# Fitting a nanobody to a plant RING domain

How can one binder cover a surface where greasy side chains lie among charged ones? Burying hydrocarbon is generally favorable, but burying a charge or a backbone carbonyl without a partner is costly. This site on a RING-type E3 ubiquitin transferase from Euphorbiaceae poses that problem, with leucine, isoleucine and tryptophan set among acidic residues and an arginine.

Target sequence: MDILESQSSEHIEEIFLRLPEELAGVYLEEQQKERHQREQTIRNLPPPLDYDTYKTTTSITECAICLDEFGSGDLCRLLPLCKHIYHFECINQWLLEELTCPICRSPIVNP

Starting nanobody: QVKLEESGGGLVQAGGSLRLSCAASGRTFSIDIMGWFRQTPGKERELVAAINLDRGSTHYADSVKGRFTISRDNAKSTVYLQMNSLKPEDTAVYYCAAREGIGQWKYWGPGTQVTVSS

A model of the two together, with the target as the first chain:
Amino acid sequence: MDILESQSSEHIEEIFLRLPEELAGVYLEEQQKERHQREQTIRNLPPPLDYDTYKTTTSITECAICLDEFGSGDLCRLLPLCKHIYHFECINQWLLEELTCPICRSPIVNP
Amino acid sequence: QVKLEESGGGLVQAGGSLRLSCAASGRTFSIDIMGWFRQTPGKERELVAAINLDRGSTHYADSVKGRFTISRDNAKSTVYLQMNSLKPEDTAVYYCAAREGIGQWKYWGPGTQVTVSS
């Protein structure tokens, strides 16, 4: 029995309360393993850099996650396959839920 | 739940214009950002434009900057995509999508076809 990744935390908690106790424990344990695996993948990405490093090589001037412009000194992450750029904190939170690019929906690493 | 319904798609000649609409219904007060994706066969959906419903800040794909404009009417829980100077490469299924805060795109419309003939 699977919990869909797209469900809100509110829906996940609701499903948890409806399951028998031992099945609820299995779902929670699997969710923790998946999150840990995503954290390992994120840790292995190229390190984040100052936006000034990317300015001359990209036309992207705002983060598509928060919709705020990049400023000088902002810590940013460039996704290595698609080359899209985001605020470091925005993309890290995003990737903990799903390892895809917010703009193109491509996997962030080769399968 | 939130339901999204697109309208305004169709066939148009290159150089022409279309305006897409996306009406949101249901628990719309929880939606912070809405946007438009497009998809051609064999490719993933890609973000075209997004708007923060409260602040009005926007994002556009480079391929549409200067030609497309996203806007909102919060009283109607609707966003629009004005598409000007259309090109054959803009041909795609356009999907409306919505998200809560900085979370993932959670809600999706069924899509509307836009076909730009040369």
């Amino acid at each position: 029995m699977d919990i869909l990744e797209s469900q809100s935390s509110e829906h996940i908690e609701e499903i948890f309360l409806r399951l028998p106790e031992e099945l609820a424990g299995v779902y929670l344990e699997e969710q923790q393993k998946e999150r840990h695996q995503r954290e390992q993948t994120i840790r292995n990405l190229p390190p984040p850099l100052d936006y000034d490093t990317y300015k001359t090589t990209t036309s992207i001037t705002e983060c598509a996650i928060c919709l705020d412009e990049f400023g000088s000194g902002d810590l940013c992450r460039l996704l290595p396959l698609c080359k899209h750029i985001y605020h470091f904190e925005c993309i890290n939170q995003w990737l903990l839920e799903e390892l895809t690019c917010p703009i193109c929906r491509s996997p962030i690493v080769n399968p | 739940q939130v339901k999204l319904e697109e309208s305004g798609g169709g066939l148009v000649q290159a150089g022409g214009s279309l305006r897409l609409s996306c009406a949101a219904s249901g628990r719309t007060f929880s939606i912070d950002i809405m946007g438009w994706f497009r998809q051609t066969p064999g490719k993933e959906r890609e973000l075209v434009a997004a708007i923060n419903l409260d602040r009005g800040s926007t994002h556009y794909a480079d391929s549409v900057k200067g030609r497309f404009t996203i806007s909102r009417d919060n009283a109607k829980s609707t966003v629009y995509l004005q598409m000007n100077s259309l090109k054959p490469e803009d041909t795609a299924v356009y999907y409306c999508a919505a998200r809560e805060g900085i979370g993932q795109w959670k809600y999706w419309g069924p899509g509307t076809q836009v076909t730009v003939s040369s």

Numbering runs sequentially along each chain, without an antibody numbering scheme. All structures and binding outcomes here are computational estimates, and none has been measured. Each step mutates the baseline, the best design so far. Residues belong to the binder unless marked as the target's.

## Step 1: A50I

Problem: What happens when A50I enlarges a small CDR2 side chain?

Solution: The variant is predicted to bind worse. A50 rests against target L67, and isoleucine also reaches target A64. However, H59 no longer lies against target E62, and D62 loses its hydrogen bond to target S59. The added bulk may displace these neighbors.

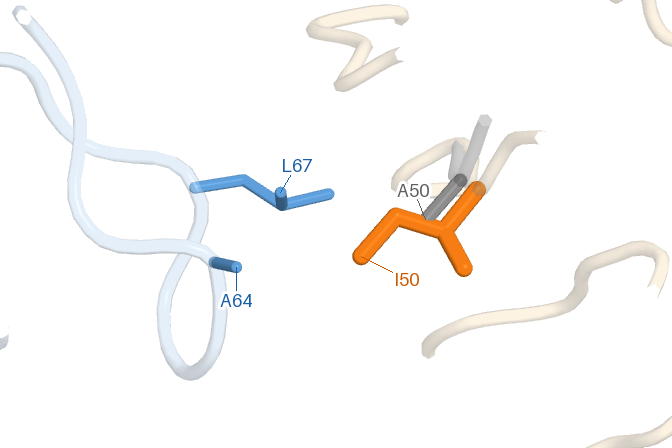
A50I beside target A64 and L67, with the old side chain gray, the new one orange and target residues blue. Only one of the repeated predictions is pictured each time, with dashes for its possible hydrogen bonds; a bond that most other predictions lack is treated as absent in the text.

## Step 2: W105Y

Problem: How does W105Y, a smaller aromatic in CDR3, fare?

Solution: It is predicted to bind better and becomes the baseline. Either ring lies against target W94, but with tyrosine, R99 gains contact with target W94 and a hydrogen bond to the backbone of target A64. The Q104 backbone also bonds to target E97. The smaller ring seems to let the loop settle closer.

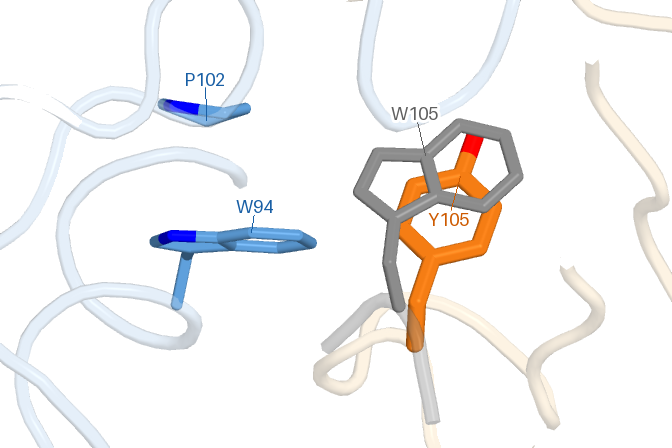
W105Y with target W94 and P102.

## Step 3: R55N+S57M+T58P

Problem: What does R55N+S57M+T58P do to CDR2?

Solution: Predicted binding is far worse, with no reliable placement on the target. In the baseline, R55 forms a salt bridge with target D68 and hydrogen-bonds to the backbone of target C66, while S57 bonds to the backbone of target L67. T58 is peripheral. Losing the charge, losing the serine hydroxyl or constraining the backbone with proline could each contribute.

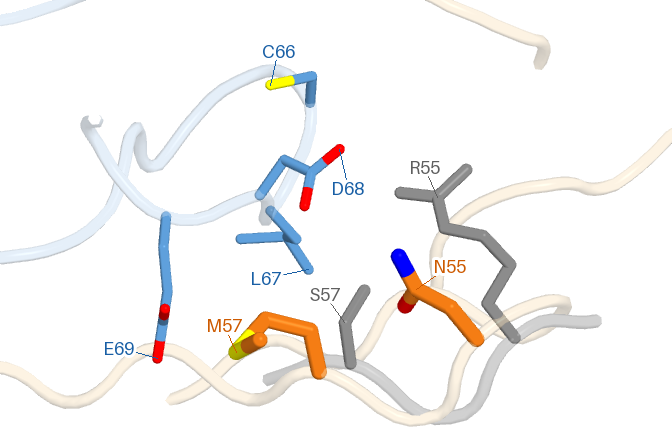
S57M and R55N near target C66, L67, D68 and E69.

## Step 4: I33H

Problem: What follows when I33H puts a polar ring in CDR1?

Solution: The design is predicted to bind worse. Histidine touches target L67 as isoleucine does, but R99 loses its hydrogen bond to the target A64 backbone and its contact with target W94. The ring probably suits leucine less well and may disturb CDR3.

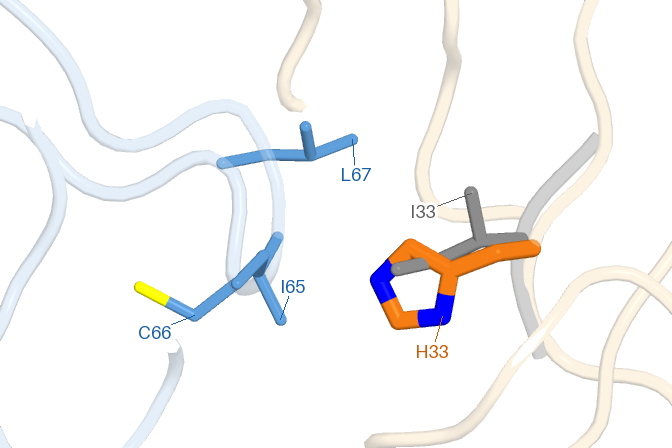
I33H beside target I65, C66 and L67.

## Step 5: Y107M

Problem: Does Y107M, at the end of CDR3, make a difference?

Solution: Predicted binding is about the same, so the baseline stands. Y107 only grazes target E10, and methionine finds no consistent partner. Contact between H59 and target E62 also lapses, at no evident cost.

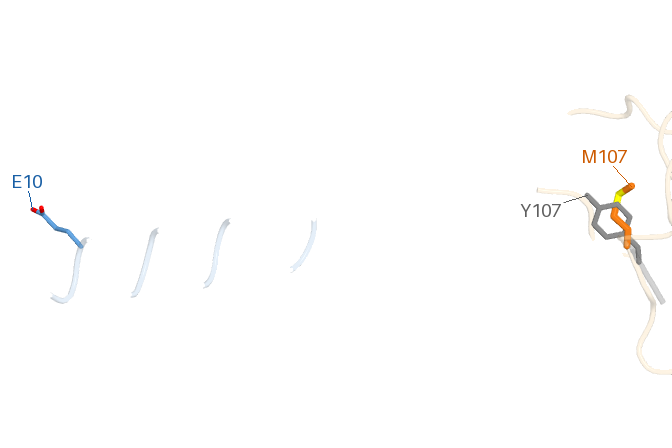
Y107M near target E10.

## Step 6: R99L+G103V+Q104R

Problem: How does CDR3 respond to R99L+G103V+Q104R?

Solution: This variant is predicted to bind far worse and yields no dependable complex. Leucine cannot replace the hydrogen bonds from R99 to the backbone of target A64 and I65. Valine restricts a flexible glycine position, and arginine replaces a glutamine fitted against target W94 and E97. The effects cannot be separated.

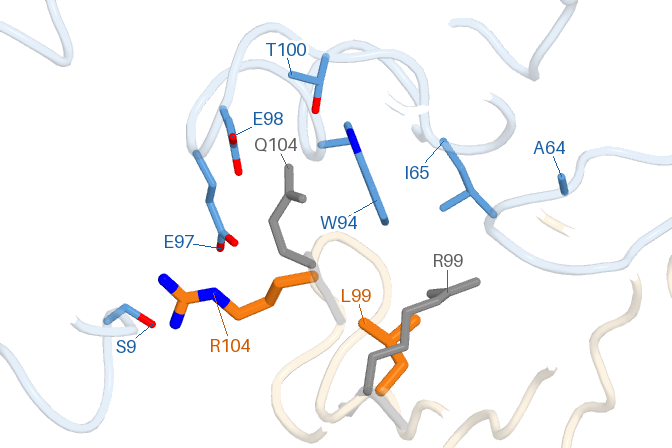
Q104R and R99L laid onto the earlier design's pose, near target A64, I65, W94, E97 and E98.

## Step 7: I33G+I51M+R55Y

Problem: What comes of changing CDR1 and CDR2 together with I33G+I51M+R55Y?

Solution: Far worse binding is predicted, and the binder's position becomes uncertain. Glycine removes the side chain covering target L67, and tyrosine cannot form the salt bridge to target D68. I51 hardly meets the target. Either loss is a plausible cause, but neither is isolated.

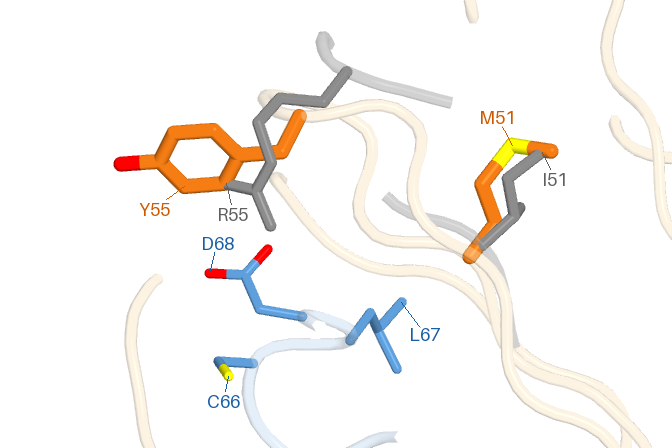
R55Y and I51M laid onto the earlier design's pose, near target C66, L67 and D68.

## Step 8: Y105L

Problem: What happens when Y105L swaps an aromatic side chain for an aliphatic one?

Solution: The mutant is predicted to bind far worse, with no trustworthy docked arrangement. Tyrosine and tryptophan both sit against target W94. Leucine is hydrophobic too, so this position probably needs a broad, flat ring.

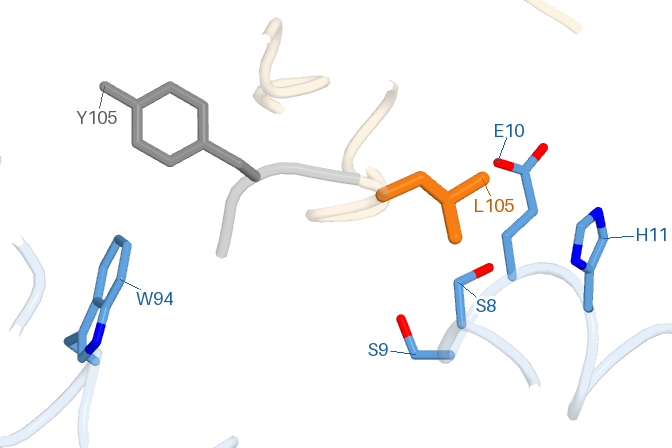
Y105L laid onto the earlier design's pose, with target W94 and target residues S8 to H11.

## Step 9: R55F

Problem: What does R55F do on its own in CDR2?

Solution: It too is predicted to bind far worse, leaving the complex poorly defined. Phenylalanine can neither pair with target D68 nor donate a hydrogen bond to the target C66 backbone. Since one mutation suffices here, replacing R55 may also explain steps 3 and 7.

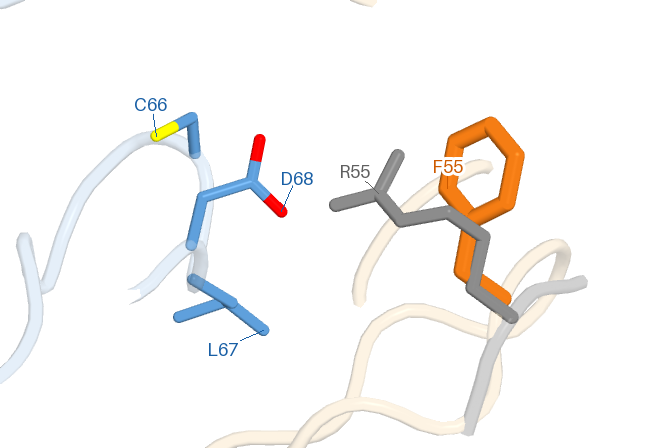
R55F laid onto the earlier design's pose, near target C66, L67 and D68.

## Step 10: I33L+A50K+G103L

Problem: How does I33L+A50K+G103L, spanning all three CDRs, turn out?

Solution: Predicted binding is far worse, and no convincing pose emerges. I33 and A50 both touch target L67, while G103 skims target W94 and E97. A long, charged lysine where even isoleucine is unfavorable is a likely culprit, though either leucine could contribute.

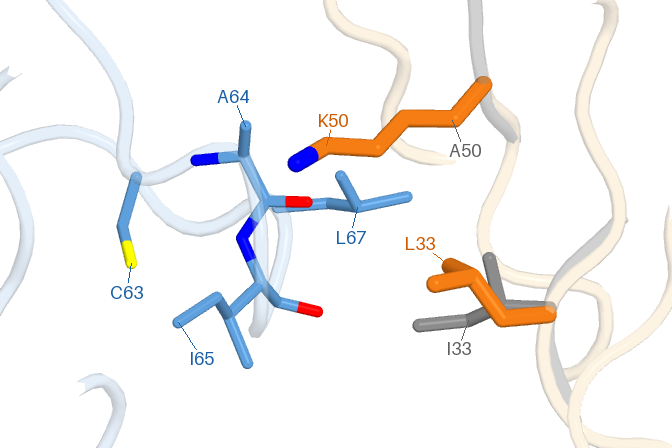
A50K and I33L laid onto the earlier design's pose, near target C63, A64, I65 and L67.

## Step 11: G103S

Problem: What is the effect of adding a small polar side chain to CDR3 with G103S?

Solution: Binding is predicted to be better, and S103 joins the baseline. Glycine only brushes target W94 and E97, whereas serine hydrogen-bonds to target E97. Its hydroxyl appears to supply a partner for the acid while adding little bulk.

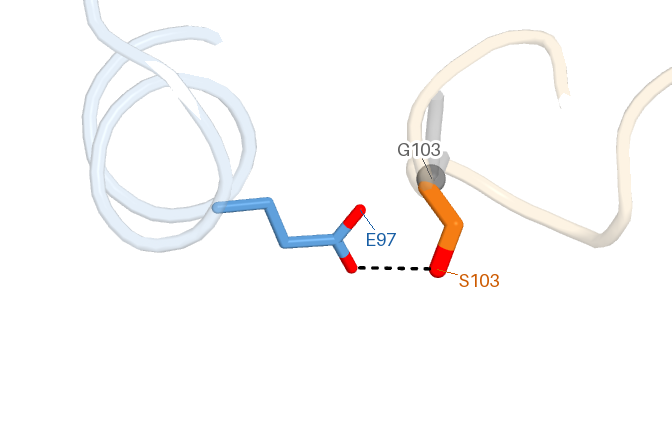
G103S with target E97.

## Step 12: I102L

Problem: Does moving a methyl branch in CDR3 with I102L matter?

Solution: The prediction is essentially unchanged, and I102 stays. Both residues nestle against target I65, C90 and Q93, and leucine also reaches target C66. This patch seems to accept either shape, with no reward for the extra contact.

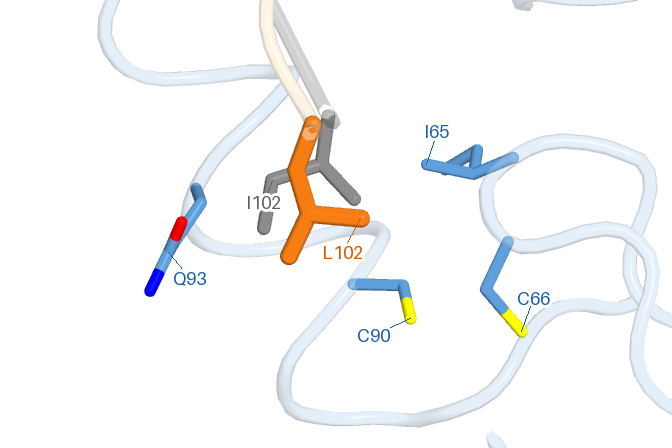
I102L among target I65, C66, C90 and Q93.

## Step 13: R55K

Problem: How does R55K, an exchange of basic residues in CDR2, compare?

Solution: It is predicted to bind about as well, and the baseline keeps arginine. Lysine retains the salt bridge with target D68 but loses the hydrogen bond to the target C66 backbone. Set beside R55F, this suggests that positive charge is the main requirement.

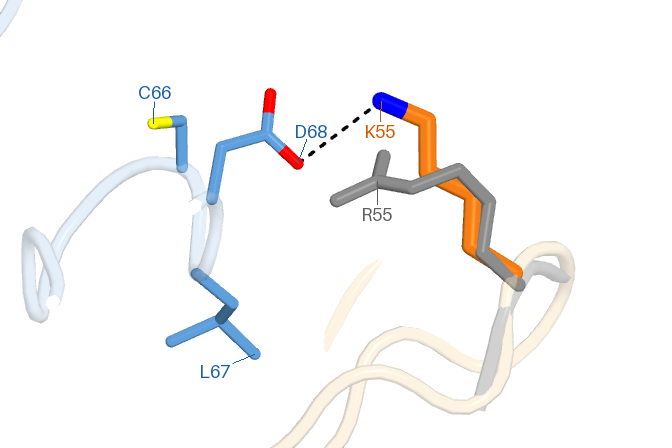
R55K near target C66, L67 and D68.

## Step 14: N52D

Problem: What happens when N52D adds a negative charge to CDR2?

Solution: The variant is predicted to bind worse. N52 lightly touches target C66 and L67, and aspartate grazes only the leucine. Meanwhile, S57 loses its hydrogen bond to the target L67 backbone. The charge may unsettle the loop or be repelled by target D68.

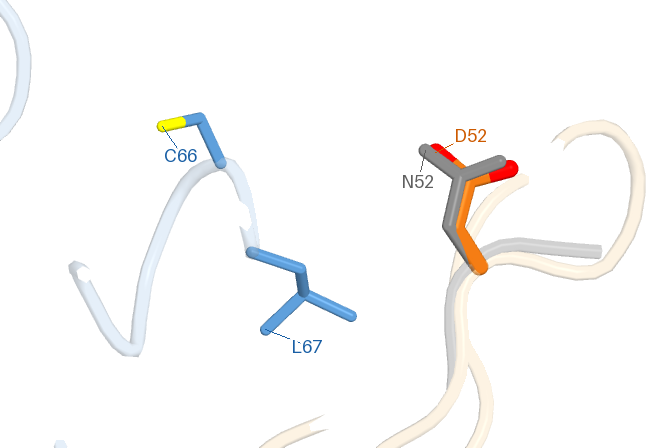
N52D beside target C66 and L67.

## Step 15: I51R

Problem: What does I51R, a long basic side chain in CDR2, change?

Solution: Predicted binding stays about level, so I51 remains. Both residues have only glancing contact with target L67, and arginine gains no salt bridge. Positive charge seems useful only where it reaches a partner.

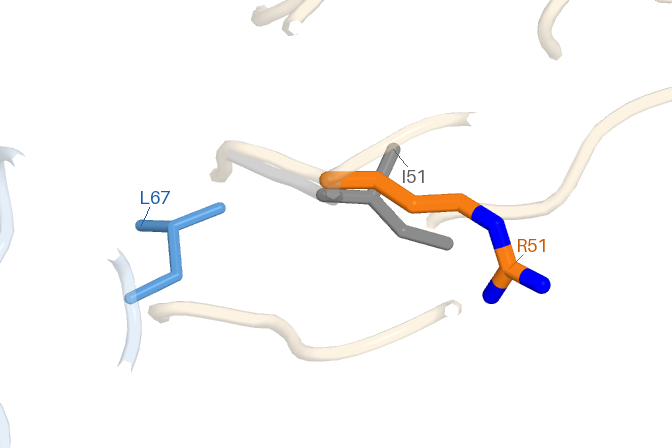
I51R near target L67.

## Step 16: A50G

Problem: How does the design fare when A50G removes a methyl group from CDR2?

Solution: It is predicted to bind worse. Alanine sits snugly against target L67, which glycine scarcely reaches. With isoleucine also unfavorable, the space appears to be about the size of a methyl group.

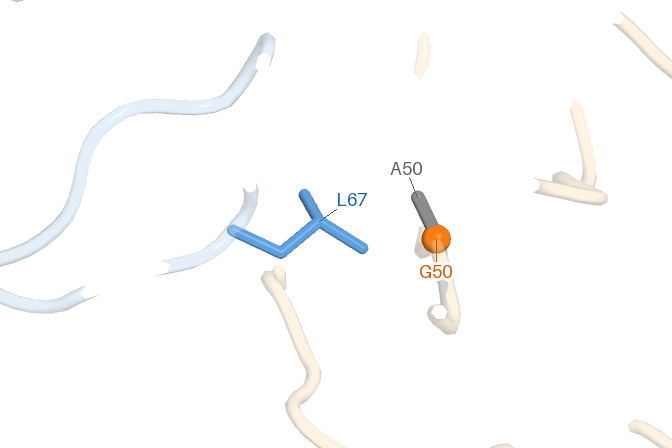
A50G beside target L67.

## Step 17: Q104V

Problem: What follows when Q104V makes a CDR3 position nonpolar?

Solution: Predicted binding is much the same, and the baseline is unchanged. Valine gives up glutamine's hydrogen bonds to the backbone of target W94 and E98. It still lies against target W94 and E97 and keeps its own backbone bond to the latter. The side-chain bonds therefore look dispensable.

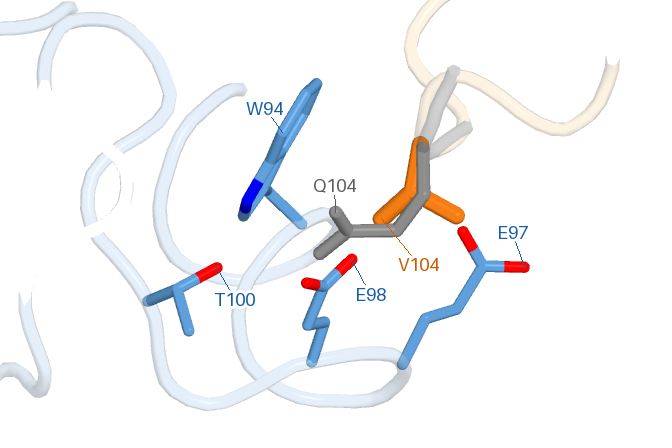
Q104V with target W94, E97, E98 and T100.

## Step 18: I33V+D54S+Q104P

Problem: What is the combined effect of I33V+D54S+Q104P across the CDRs?

Solution: The design is predicted to bind better, and all three mutations enter the baseline. V33 keeps the contact with target L67, and position 54 has no lasting partner before or after. P104 gives up glutamine's hydrogen bonds but fits against target W94, E97 and E98, while framework E44 gains a salt bridge with target R105. Proline may stiffen CDR3, and serine removes a negative charge facing an acidic protein, but no single mutation can be credited.

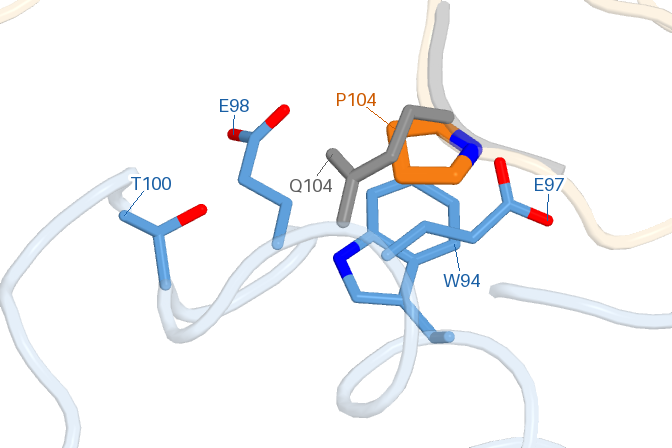
Q104P with target W94, E97, E98 and T100.

## Step 19: S57A+P104R+Y105F

Problem: Where does S57A+P104R+Y105F leave the design?

Solution: It is predicted to bind far worse, with no credible bound arrangement. S57 loses the hydroxyl that can bond to the target L67 backbone. Beside target W94, a long arginine replaces compact proline, and the neighboring ring loses its hydroxyl. R104 also appears in step 6, but is never tested alone.

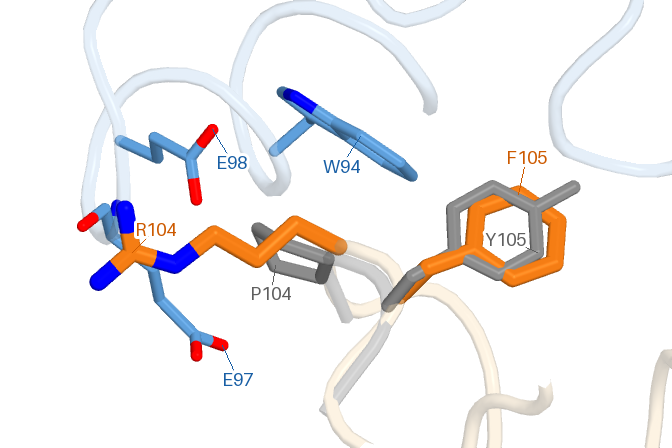
P104R and Y105F laid onto the earlier design's pose, near target W94, E97 and E98.

## What this target wants from a binder

The best design comes from step 18 and carries I33V+D54S+G103S+Q104P+W105Y. It is predicted to bind far better than the starting nanobody.

Final sequence: QVKLEESGGGLVQAGGSLRLSCAASGRTFSIDVMGWFRQTPGKERELVAAINLSRGSTHYADSVKGRFTISRDNAKSTVYLQMNSLKPEDTAVYYCAAREGISPYKYWGPGTQVTVSS

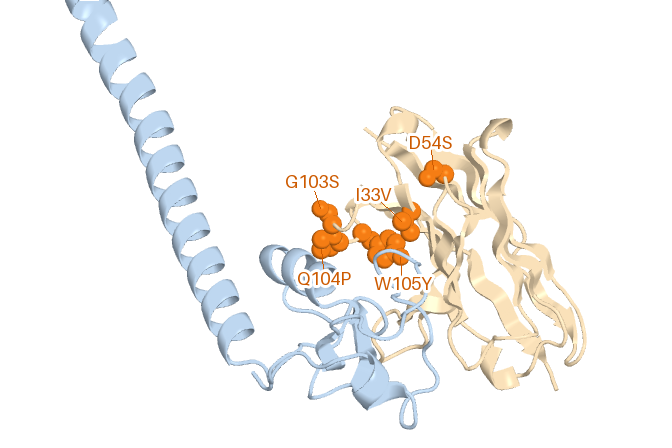
The final complex, with the target pale blue, the binder pale orange and side chains that differ from the start as orange spheres.

Around target L67, the predictions favor a close fit, with valine or isoleucine at binder position 33 and alanine at 50. They favor arginine or lysine at 55, facing target D68. The best design also keeps the hydrogen bonds from S57 and R99 to this target loop's backbone, though neither residue is mutated alone.

Around target W94 and E97, the predictions favor an aromatic ring at 105, with tyrosine ahead of tryptophan, and serine at 103. Position 104 accepts glutamine, valine or proline, and 102 accepts isoleucine or leucine.

The remaining modelled contacts are never mutated, so their importance is untested. L47 pairs backbone to backbone with target I103, and F37, E44 and W108 gather around target R105. H59 and D62 hydrogen-bond to target E62 and S59, respectively.

The predictions argue against enlarging or removing the methyl at 50, and against histidine at 33, aspartate at 52, an uncharged ring at 55 or leucine at 105. They favor a good fit and well-placed polar partners over simply adding contacts.